Reshaping an antibody against a DUF433 domain-containing protein

The surface this antibody covers on its target, a DUF433 domain-containing protein, is mostly helical. It offers a hydrophobic patch bordered by charged side chains, a short loop with exposed backbone, and an acidic spot just beyond that loop.

The target sequence: MTVQALKKERTSHPYIVKNKDVCDGSPTIEGTRTRVIDIAIEYEVLGRSPDEIIGSHPHVSLYQIHDALSFYYENRDELDQKIKQDREFITILKGKFPSKMV

The starting antibody Fv: VH: EVQLVESGGGLVKPGGSLRLSCAASGFTFSKDNMHWVRQTPEKRLEWVATIQPSGRRTYFPDSVKGRFTISRDNAKNSLYLQMNSLRAEDTAVYYCARFPVEDIYLFLLRSSVWGQGTTVTVSS VL: DIVMTQTPLSLSVTPGQPASISCKSSQRVFEFLFEDLLNWYLQKPGQSPQLLIYYASNRASGVPDRFSGSGSGTDFTLKISRVEAEDVGVYYCMQQRKNRFTFGGGTKVEIK

Folding the sequences together gives this model.
Amino acid sequence: MTVQALKKERTSHPYIVKNKDVCDGSPTIEGTRTRVIDIAIEYEVLGRSPDEIIGSHPHVSLYQIHDALSFYYENRDELDQKIKQDREFITILKGKFPSKMV
Amino acid sequence: EVQLVESGGGLVKPGGSLRLSCAASGFTFSKDNMHWVRQTPEKRLEWVATIQPSGRRTYFPDSVKGRFTISRDNAKNSLYLQMNSLRAEDTAVYYCARFPVEDIYLFLLRSSVWGQGTTVTVSS
Amino acid sequence: DIVMTQTPLSLSVTPGQPASISCKSSQRVFEFLFEDLLNWYLQKPGQSPQLLIYYASNRASGVPDRFSGSGSGTDFTLKISRVEAEDVGVYYCMQQRKNRFTFGGGTKVEIK
Repeated sequence: MTVQALKKERTSHPYIVKNKDVCDGSPTIEGTRTRVIDIAIEYEVLGRSPDEIIGSHPHVSLYQIHDALSFYYENRDELDQKIKQDREFITILKGKFPSKMV
Repeated sequence: EVQLVESGGGLVKPGGSLRLSCAASGFTFSKDNMHWVRQTPEKRLEWVATIQPSGRRTYFPDSVKGRFTISRDNAKNSLYLQMNSLRAEDTAVYYCARFPVEDIYLFLLRSSVWGQGTTVTVSS
Repeated sequence: DIVMTQTPLSLSVTPGQPASISCKSSQRVFEFLFEDLLNWYLQKPGQSPQLLIYYASNRASGVPDRFSGSGSGTDFTLKISRVEAEDVGVYYCMQQRKNRFTFGGGTKVEIK
């Protein structure tokens, strides 16, 4: 795999990109700092419909919200595993440096 | 500090109406789902209403649906519960509340916040 | 509708001894990102409820490590490894599923 010289990586979803300088490479809506997982949390945990989600995400359209949800469900296993691994790593660091990591 | 303060409780006869208010401070009220929860004299906790940030979407359990309405004024950082057709079983301490939501990448919890409560007594 | 059943209804504990509280749901609790959305609250005498555990097993900020939550699906447990005087109060579990929420009946913990 060649090293990515460009910081933005396109996905199979037309409005979802990965850029290591934006949210540490997490999938985001192109041209924004809105992560796919943020949209998934609003929809699944907070019970917000797409029309409610738009209100908290300036410059994001309804079709971009639906594209983000589609991306999340198509890639759910990989995204959930990556998030689980990141959480476990952060927990280990807090355990090793509890007075300095707060 | 993050704070919720309820007001408007009192004694009401069955069939009456009462409007509760909740003043929020110390957080961006306009971005959060907000809730009303009541605690009966038997110390049971019951969720009674939810309102989403825009105020356009509201949710209720069957026990109060059609009798209670919830509203918010984001410019005033205020939450309201209109209670109509009150019954003896509506007697409780009413709390406004925010429920917890985790920001997964930051290990940052938007934690649960509850007010001190306002007492509603429905009695003949 | 989902029903949350807590046992025991009350608990008298000698200071320094462990305590365990069960919360059982009539249906599987909502799961997101491998976590069950079941929370634990403590209401100390004269106070409003305060969050102890969120998403079954995560301690809220400032909660001592003697509190731990576990379980999945329909069966959840809150454990206090060494009960202290400040732990007195009523403990509630709460399930959340989008825009609907259900509390357990509560477990009163006292020091004896």

All structures here, and all verdicts on whether binding rises, falls or holds, are computed rather than measured. Binder residues are marked HC for the heavy chain or LC for the light chain, and unmarked residues belong to the target. Numbering runs sequentially along each chain.

If we swap in HC Q52Y, does the binder hold the target any differently?

Prediction: Not really; it holds about as before. In CDR-H2, the glutamine hydrogen-bonds to the backbone of target L46 and G47 and rests against R48 and E52. Tyrosine does the same and adds packing on G47, while LC N99 loses its bond to that residue. The changes may roughly cancel, and we keep the starting design.

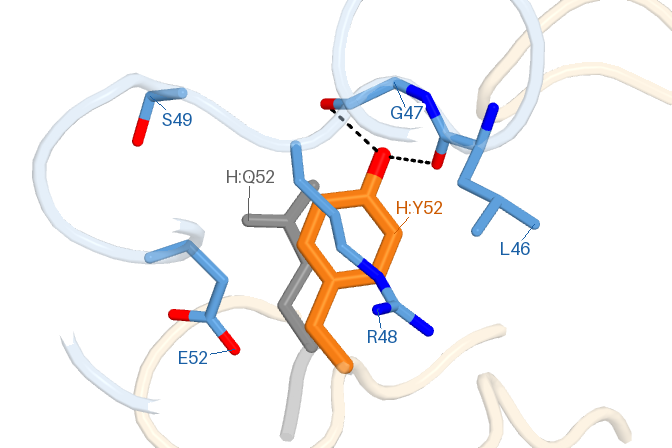
HC Q52Y beside target L46, G47, R48 and E52, with the old side chain gray, the new one orange and target residues blue. In every panel, a dashed line is a polar contact in that particular model; the text counts only contacts that most of the models share.

How would you characterise the effect of HC R57Y?

Prediction: Improved binding. This CDR-H2 arginine forms a salt bridge with target D51 and a hydrogen bond to S49. Tyrosine instead hydrogen-bonds to D51 and lies against D51 and E52. An acidic spot, it seems, does not always call for a positive partner. This mutant becomes the best design so far.

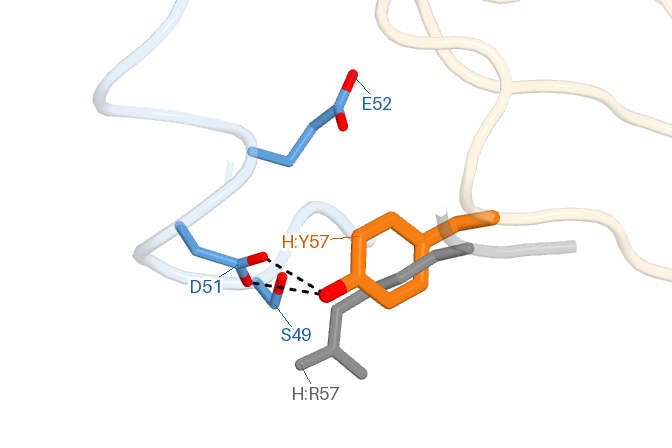
HC R57Y with target S49, D51 and E52.

Is LC K98I worth making?

Prediction: No; binding is expected to fall sharply. The CDR-L3 lysine lies against target E44 and G47. Isoleucine keeps only G47, and in CDR-L1, LC F32 loses contact with Y72 and LC L33 with D80. A branched, greasy side chain may fit this polar edge badly and unsettle the neighbouring loop. The lysine stays.

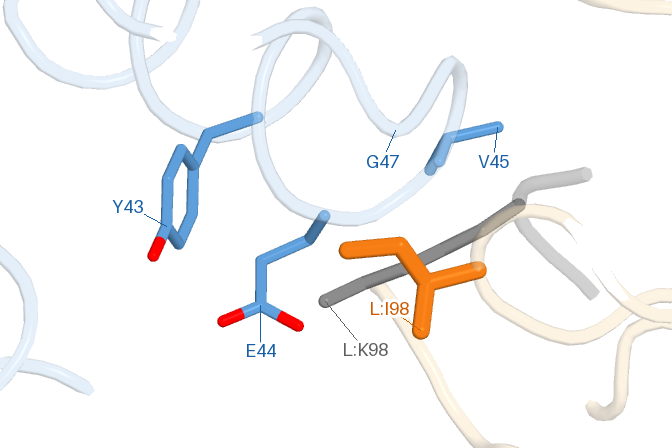
LC K98I with target Y43, E44, V45 and G47.

Does HC D103F strengthen or weaken the complex?

Prediction: It strengthens it. The CDR-H3 aspartate pairs with target R35, whereas phenylalanine settles on I41 and V45. The binder shifts, and the HC L106 backbone gains a hydrogen bond to R35, although HC E102 loses its salt bridge to R87 and some nearby packing goes too. Covering the hydrophobic patch plausibly outweighs those losses. We carry this swap forward.

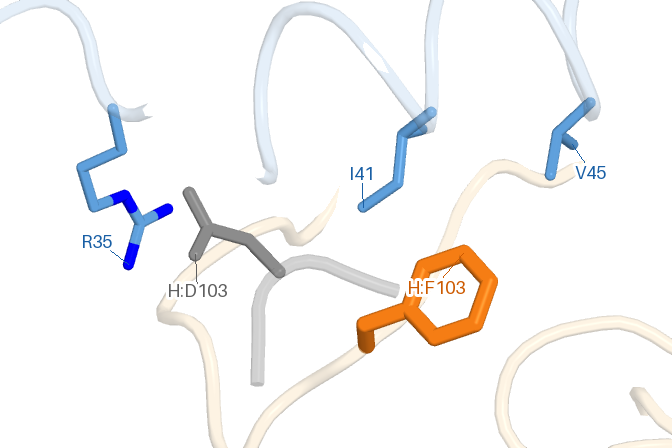
HC D103F with target R35, I41 and V45.

With HC L106G swapped in, does the grip on the target change?

Prediction: Yes, it loosens. This CDR-H3 leucine touches target I37 and I83 while its backbone bonds to R35. Glycine loses those contacts and only grazes R35, D38 and I41. Removing the side chain probably leaves hydrophobic surface uncovered and the loop more mobile. We set this mutant aside.

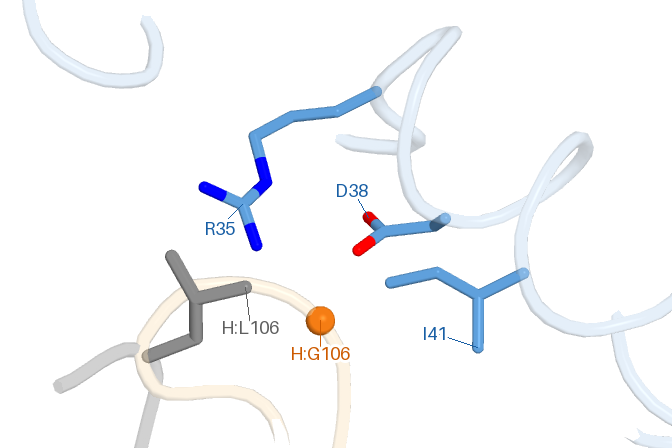
HC L106G near target R35, D38 and I41, with the old binder laid onto the new pose.

How would you describe binding after HC P100K+Y105G+L106I?

Prediction: Improved. All these swaps lie in CDR-H3, where HC position 100 makes no lasting target contact before or after. HC Y105 had rested on I83 and R87; the glycine now supplies the backbone bond to R35 that HC L106 made. HC I106 sits against D86, R87 and I90, with a backbone bond to R87.

Replacing a proline and introducing a glycine may let the loop settle differently, but no single swap can take the credit. Together they give the best design so far.

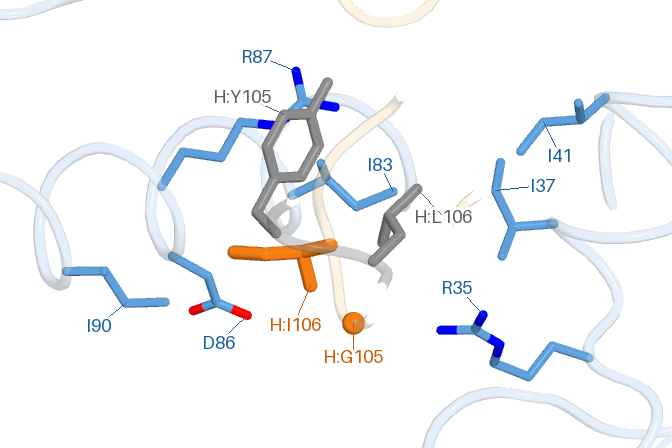
HC Y105G+L106I with target R35, I83, D86, R87 and I90.

What about HC R56N: is it worth it?

Prediction: Not for binding; little change is expected. The CDR-H2 arginine forms salt bridges with target D51 and E52 and bonds to the D51 backbone. Asparagine makes no stable contact. Charge pairs can repay little more than the cost of shedding their water, which may be why they are hardly missed. We keep the arginine.

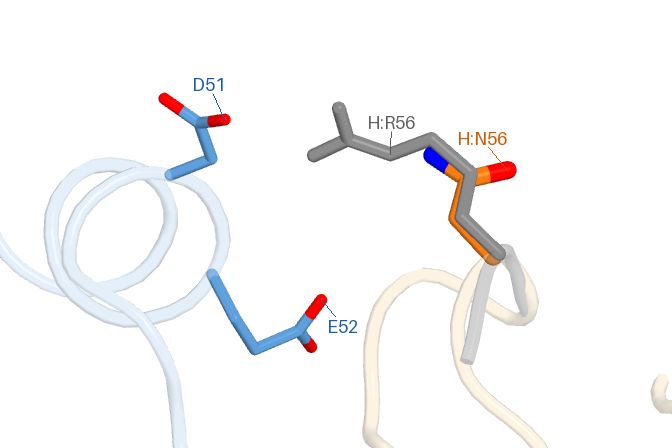
HC R56N with target D51 and E52.

Does HC Y57H make the complex stronger or weaker?

Prediction: Neither. Histidine preserves tyrosine's hydrogen bond to target D51 and its packing against D51 and E52, and adds a bond to S49. Meanwhile, HC R56 loses its bond to the D51 backbone, and HC F103 its backbone bond to R35. This looks like an even trade, and tyrosine stays.

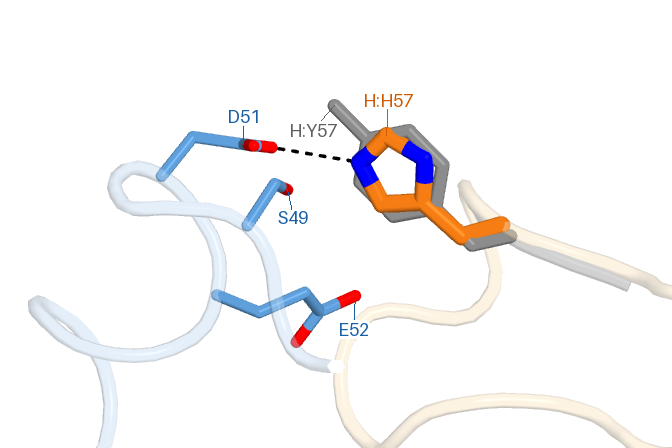
HC Y57H with target S49, D51 and E52.

If we bring in HC P53R+S54R+F103Y, does the binder hold on any differently?

Prediction: Yes, its hold is far weaker. HC P53 had nestled against target R48 and E52; arginine there bonds to target S56 but puts positive charge beside R48. HC S54 had hydrogen-bonded to E52 through both backbone and side chain, while its replacement scarcely reaches it. At HC position 103, tyrosine keeps I41 but lets go of R35 and I37.

HC K31 and HC N33 also lose their bonds to R48. Repulsion and crowding around that residue are plausible causes, though the swaps cannot be judged separately. None is kept.

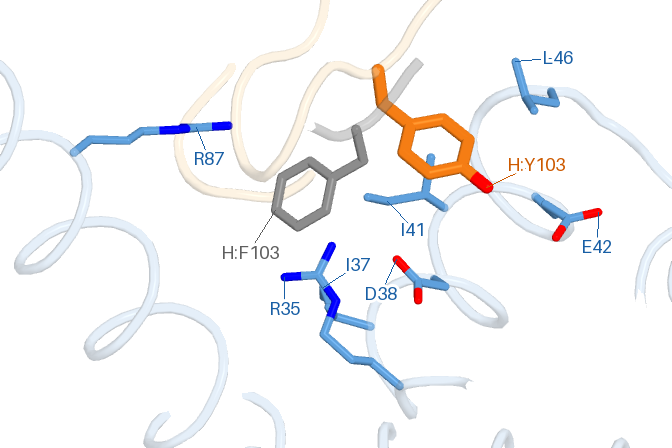
HC F103Y with target R35, I37, D38 and I41.

How would you characterise the outcome of HC N33W?

Prediction: Severely impaired binding. The CDR-H1 asparagine hydrogen-bonds to target R48 and the L46 backbone. Tryptophan merely leans on L46, while HC K31 loses its bond to R48 and HC Q52 its bond to G47. The bulky ring probably disrupts a close polar network that a small amide fits. The asparagine stays.

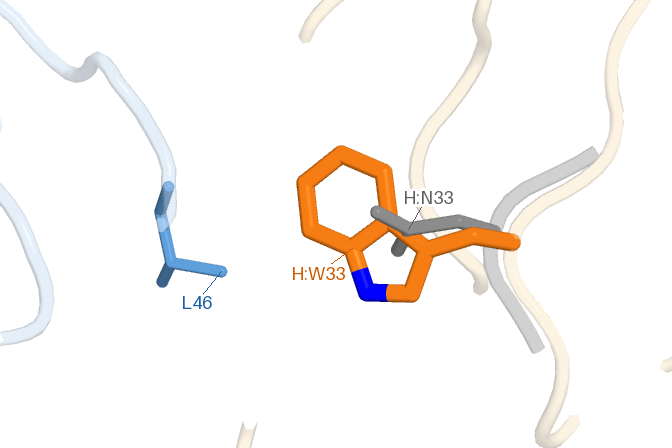
HC N33W beside target L46, with the old binder laid onto the new pose.

Is there anything to gain from HC Y57T?

Prediction: Not in binding, which stays about level. Threonine gives up tyrosine's bond and packing at target D51 and only brushes E52, and HC R56 loses its links to both. So the ring appears dispensable here. The earlier gain from HC R57Y may owe more to removing arginine, although the contacts do not show why. The best design so far is unchanged.

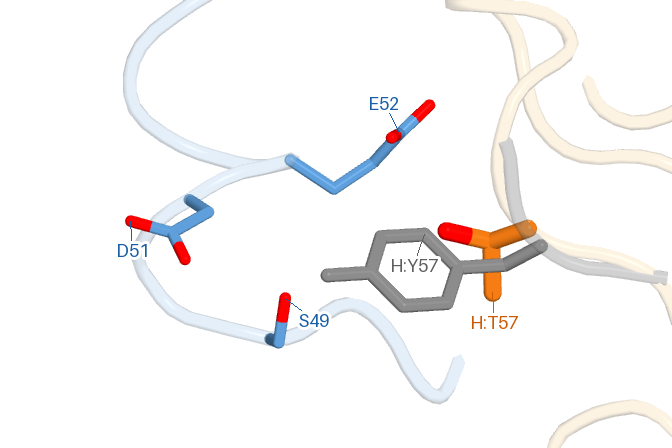
HC Y57T with target S49, D51 and E52.

Does LC K98S strengthen the complex or weaken it?

Prediction: It does neither. Serine only skims target E44, V45 and G47, so lysine's charge and its packing on E44 and G47 seem to matter little. That suggests the trouble with isoleucine lies in its own shape or greasiness. We stay with lysine.

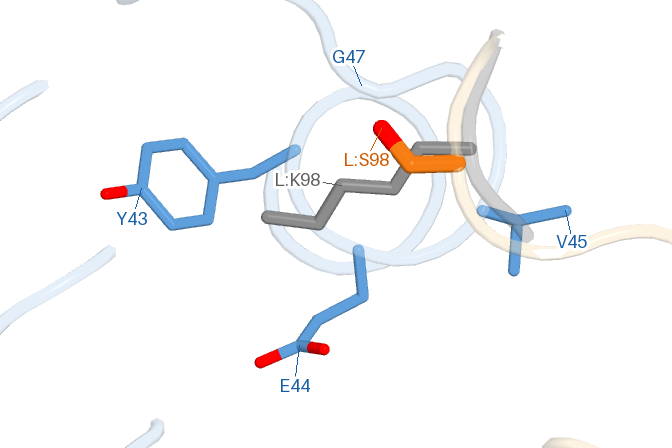
LC K98S with target Y43, E44, V45 and G47.

If we swap in LC Q96W, is the target held any differently?

Prediction: Yes, less firmly. The CDR-L3 glutamine bonds to the backbone of target V45. Tryptophan keeps that bond and adds packing, and LC R97 gains a salt bridge to E44. On the other chain, however, HC F103 loses its bond to R35 and HC R56 some of its polar contacts. Similar losses are tolerated in other mutants, so the contacts do not fully explain this result; the ring may simply be too large. Glutamine stays.

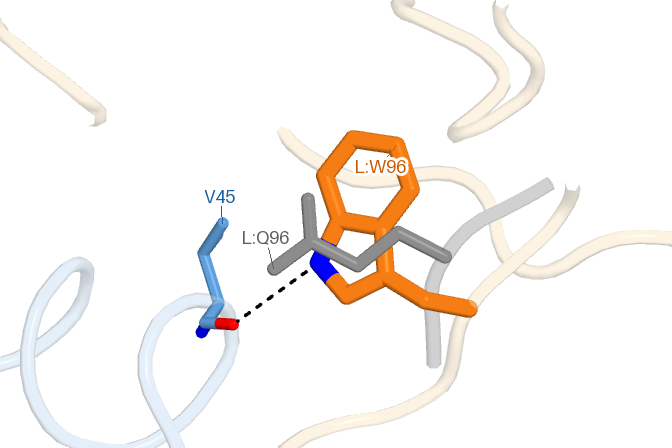
LC Q96W with target V45.

How would you sum up the effect of HC R56K?

Prediction: Essentially unchanged binding. Lysine retains the positive charge but sustains none of arginine's contacts with target D51 and E52. As with asparagine, the inference is that these salt bridges contribute little. The swap is not carried forward.

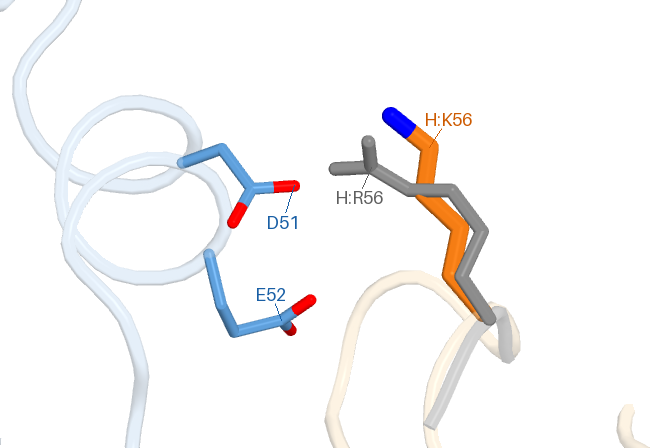
HC R56K with target D51 and E52.

Would LC Y55R be worthwhile?

Prediction: Probably not; binding is expected to fall. This CDR-L2 tyrosine has no persistent target contact, but arginine brings a positive charge near target R87. LC L33 also loses touch with I41, and HC P53 with E52. Repulsion is a likely cause, since charges act without touching. We keep the tyrosine.

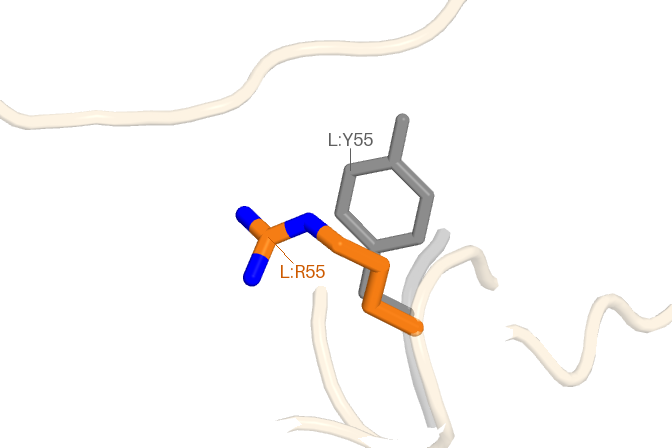
LC Y55R, with no target residue close enough to be drawn.

The best design overall carries HC R57Y+P100K+D103F+Y105G+L106I and an unchanged light chain. It is predicted to bind far better than the start, and its interface is modelled with confidence.

Its sequence: VH: EVQLVESGGGLVKPGGSLRLSCAASGFTFSKDNMHWVRQTPEKRLEWVATIQPSGRYTYFPDSVKGRFTISRDNAKNSLYLQMNSLRAEDTAVYYCARFKVEFIGIFLLRSSVWGQGTTVTVSS VL: DIVMTQTPLSLSVTPGQPASISCKSSQRVFEFLFEDLLNWYLQKPGQSPQLLIYYASNRASGVPDRFSGSGSGTDFTLKISRVEAEDVGVYYCMQQRKNRFTFGGGTKVEIK

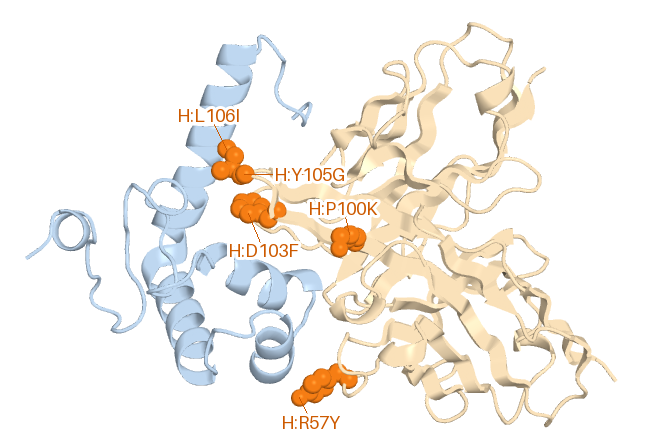
The whole final complex, with the target pale blue, the binder pale orange and side chains that differ from the start as orange spheres.

What, then, does this target want from a binder? The predictions favor hydrophobic cover for its helices: an aromatic ring at HC 103 against I37 and I41, and an aliphatic side chain at HC 106 reaching R87 and I90. With glycine at HC 105, the same loop meets R35 through its backbone. LC F32, LC L33 and LC F34 extend the cover and LC E35 pairs with R87, though these positions remain untested.

Around target L46 to E52, the predictions favor compact residues: above all the hydrogen-bonding HC N33, and probably HC P53 and HC S54. HC 56 and HC 57 are more forgiving, although tyrosine is preferred to arginine at the latter, and LC 98 accepts lysine or serine.

They disfavor tryptophan at HC 33 or LC 96, isoleucine at LC 98, glycine at HC 106, and new positive charge beside target R87 or, less certainly, R48.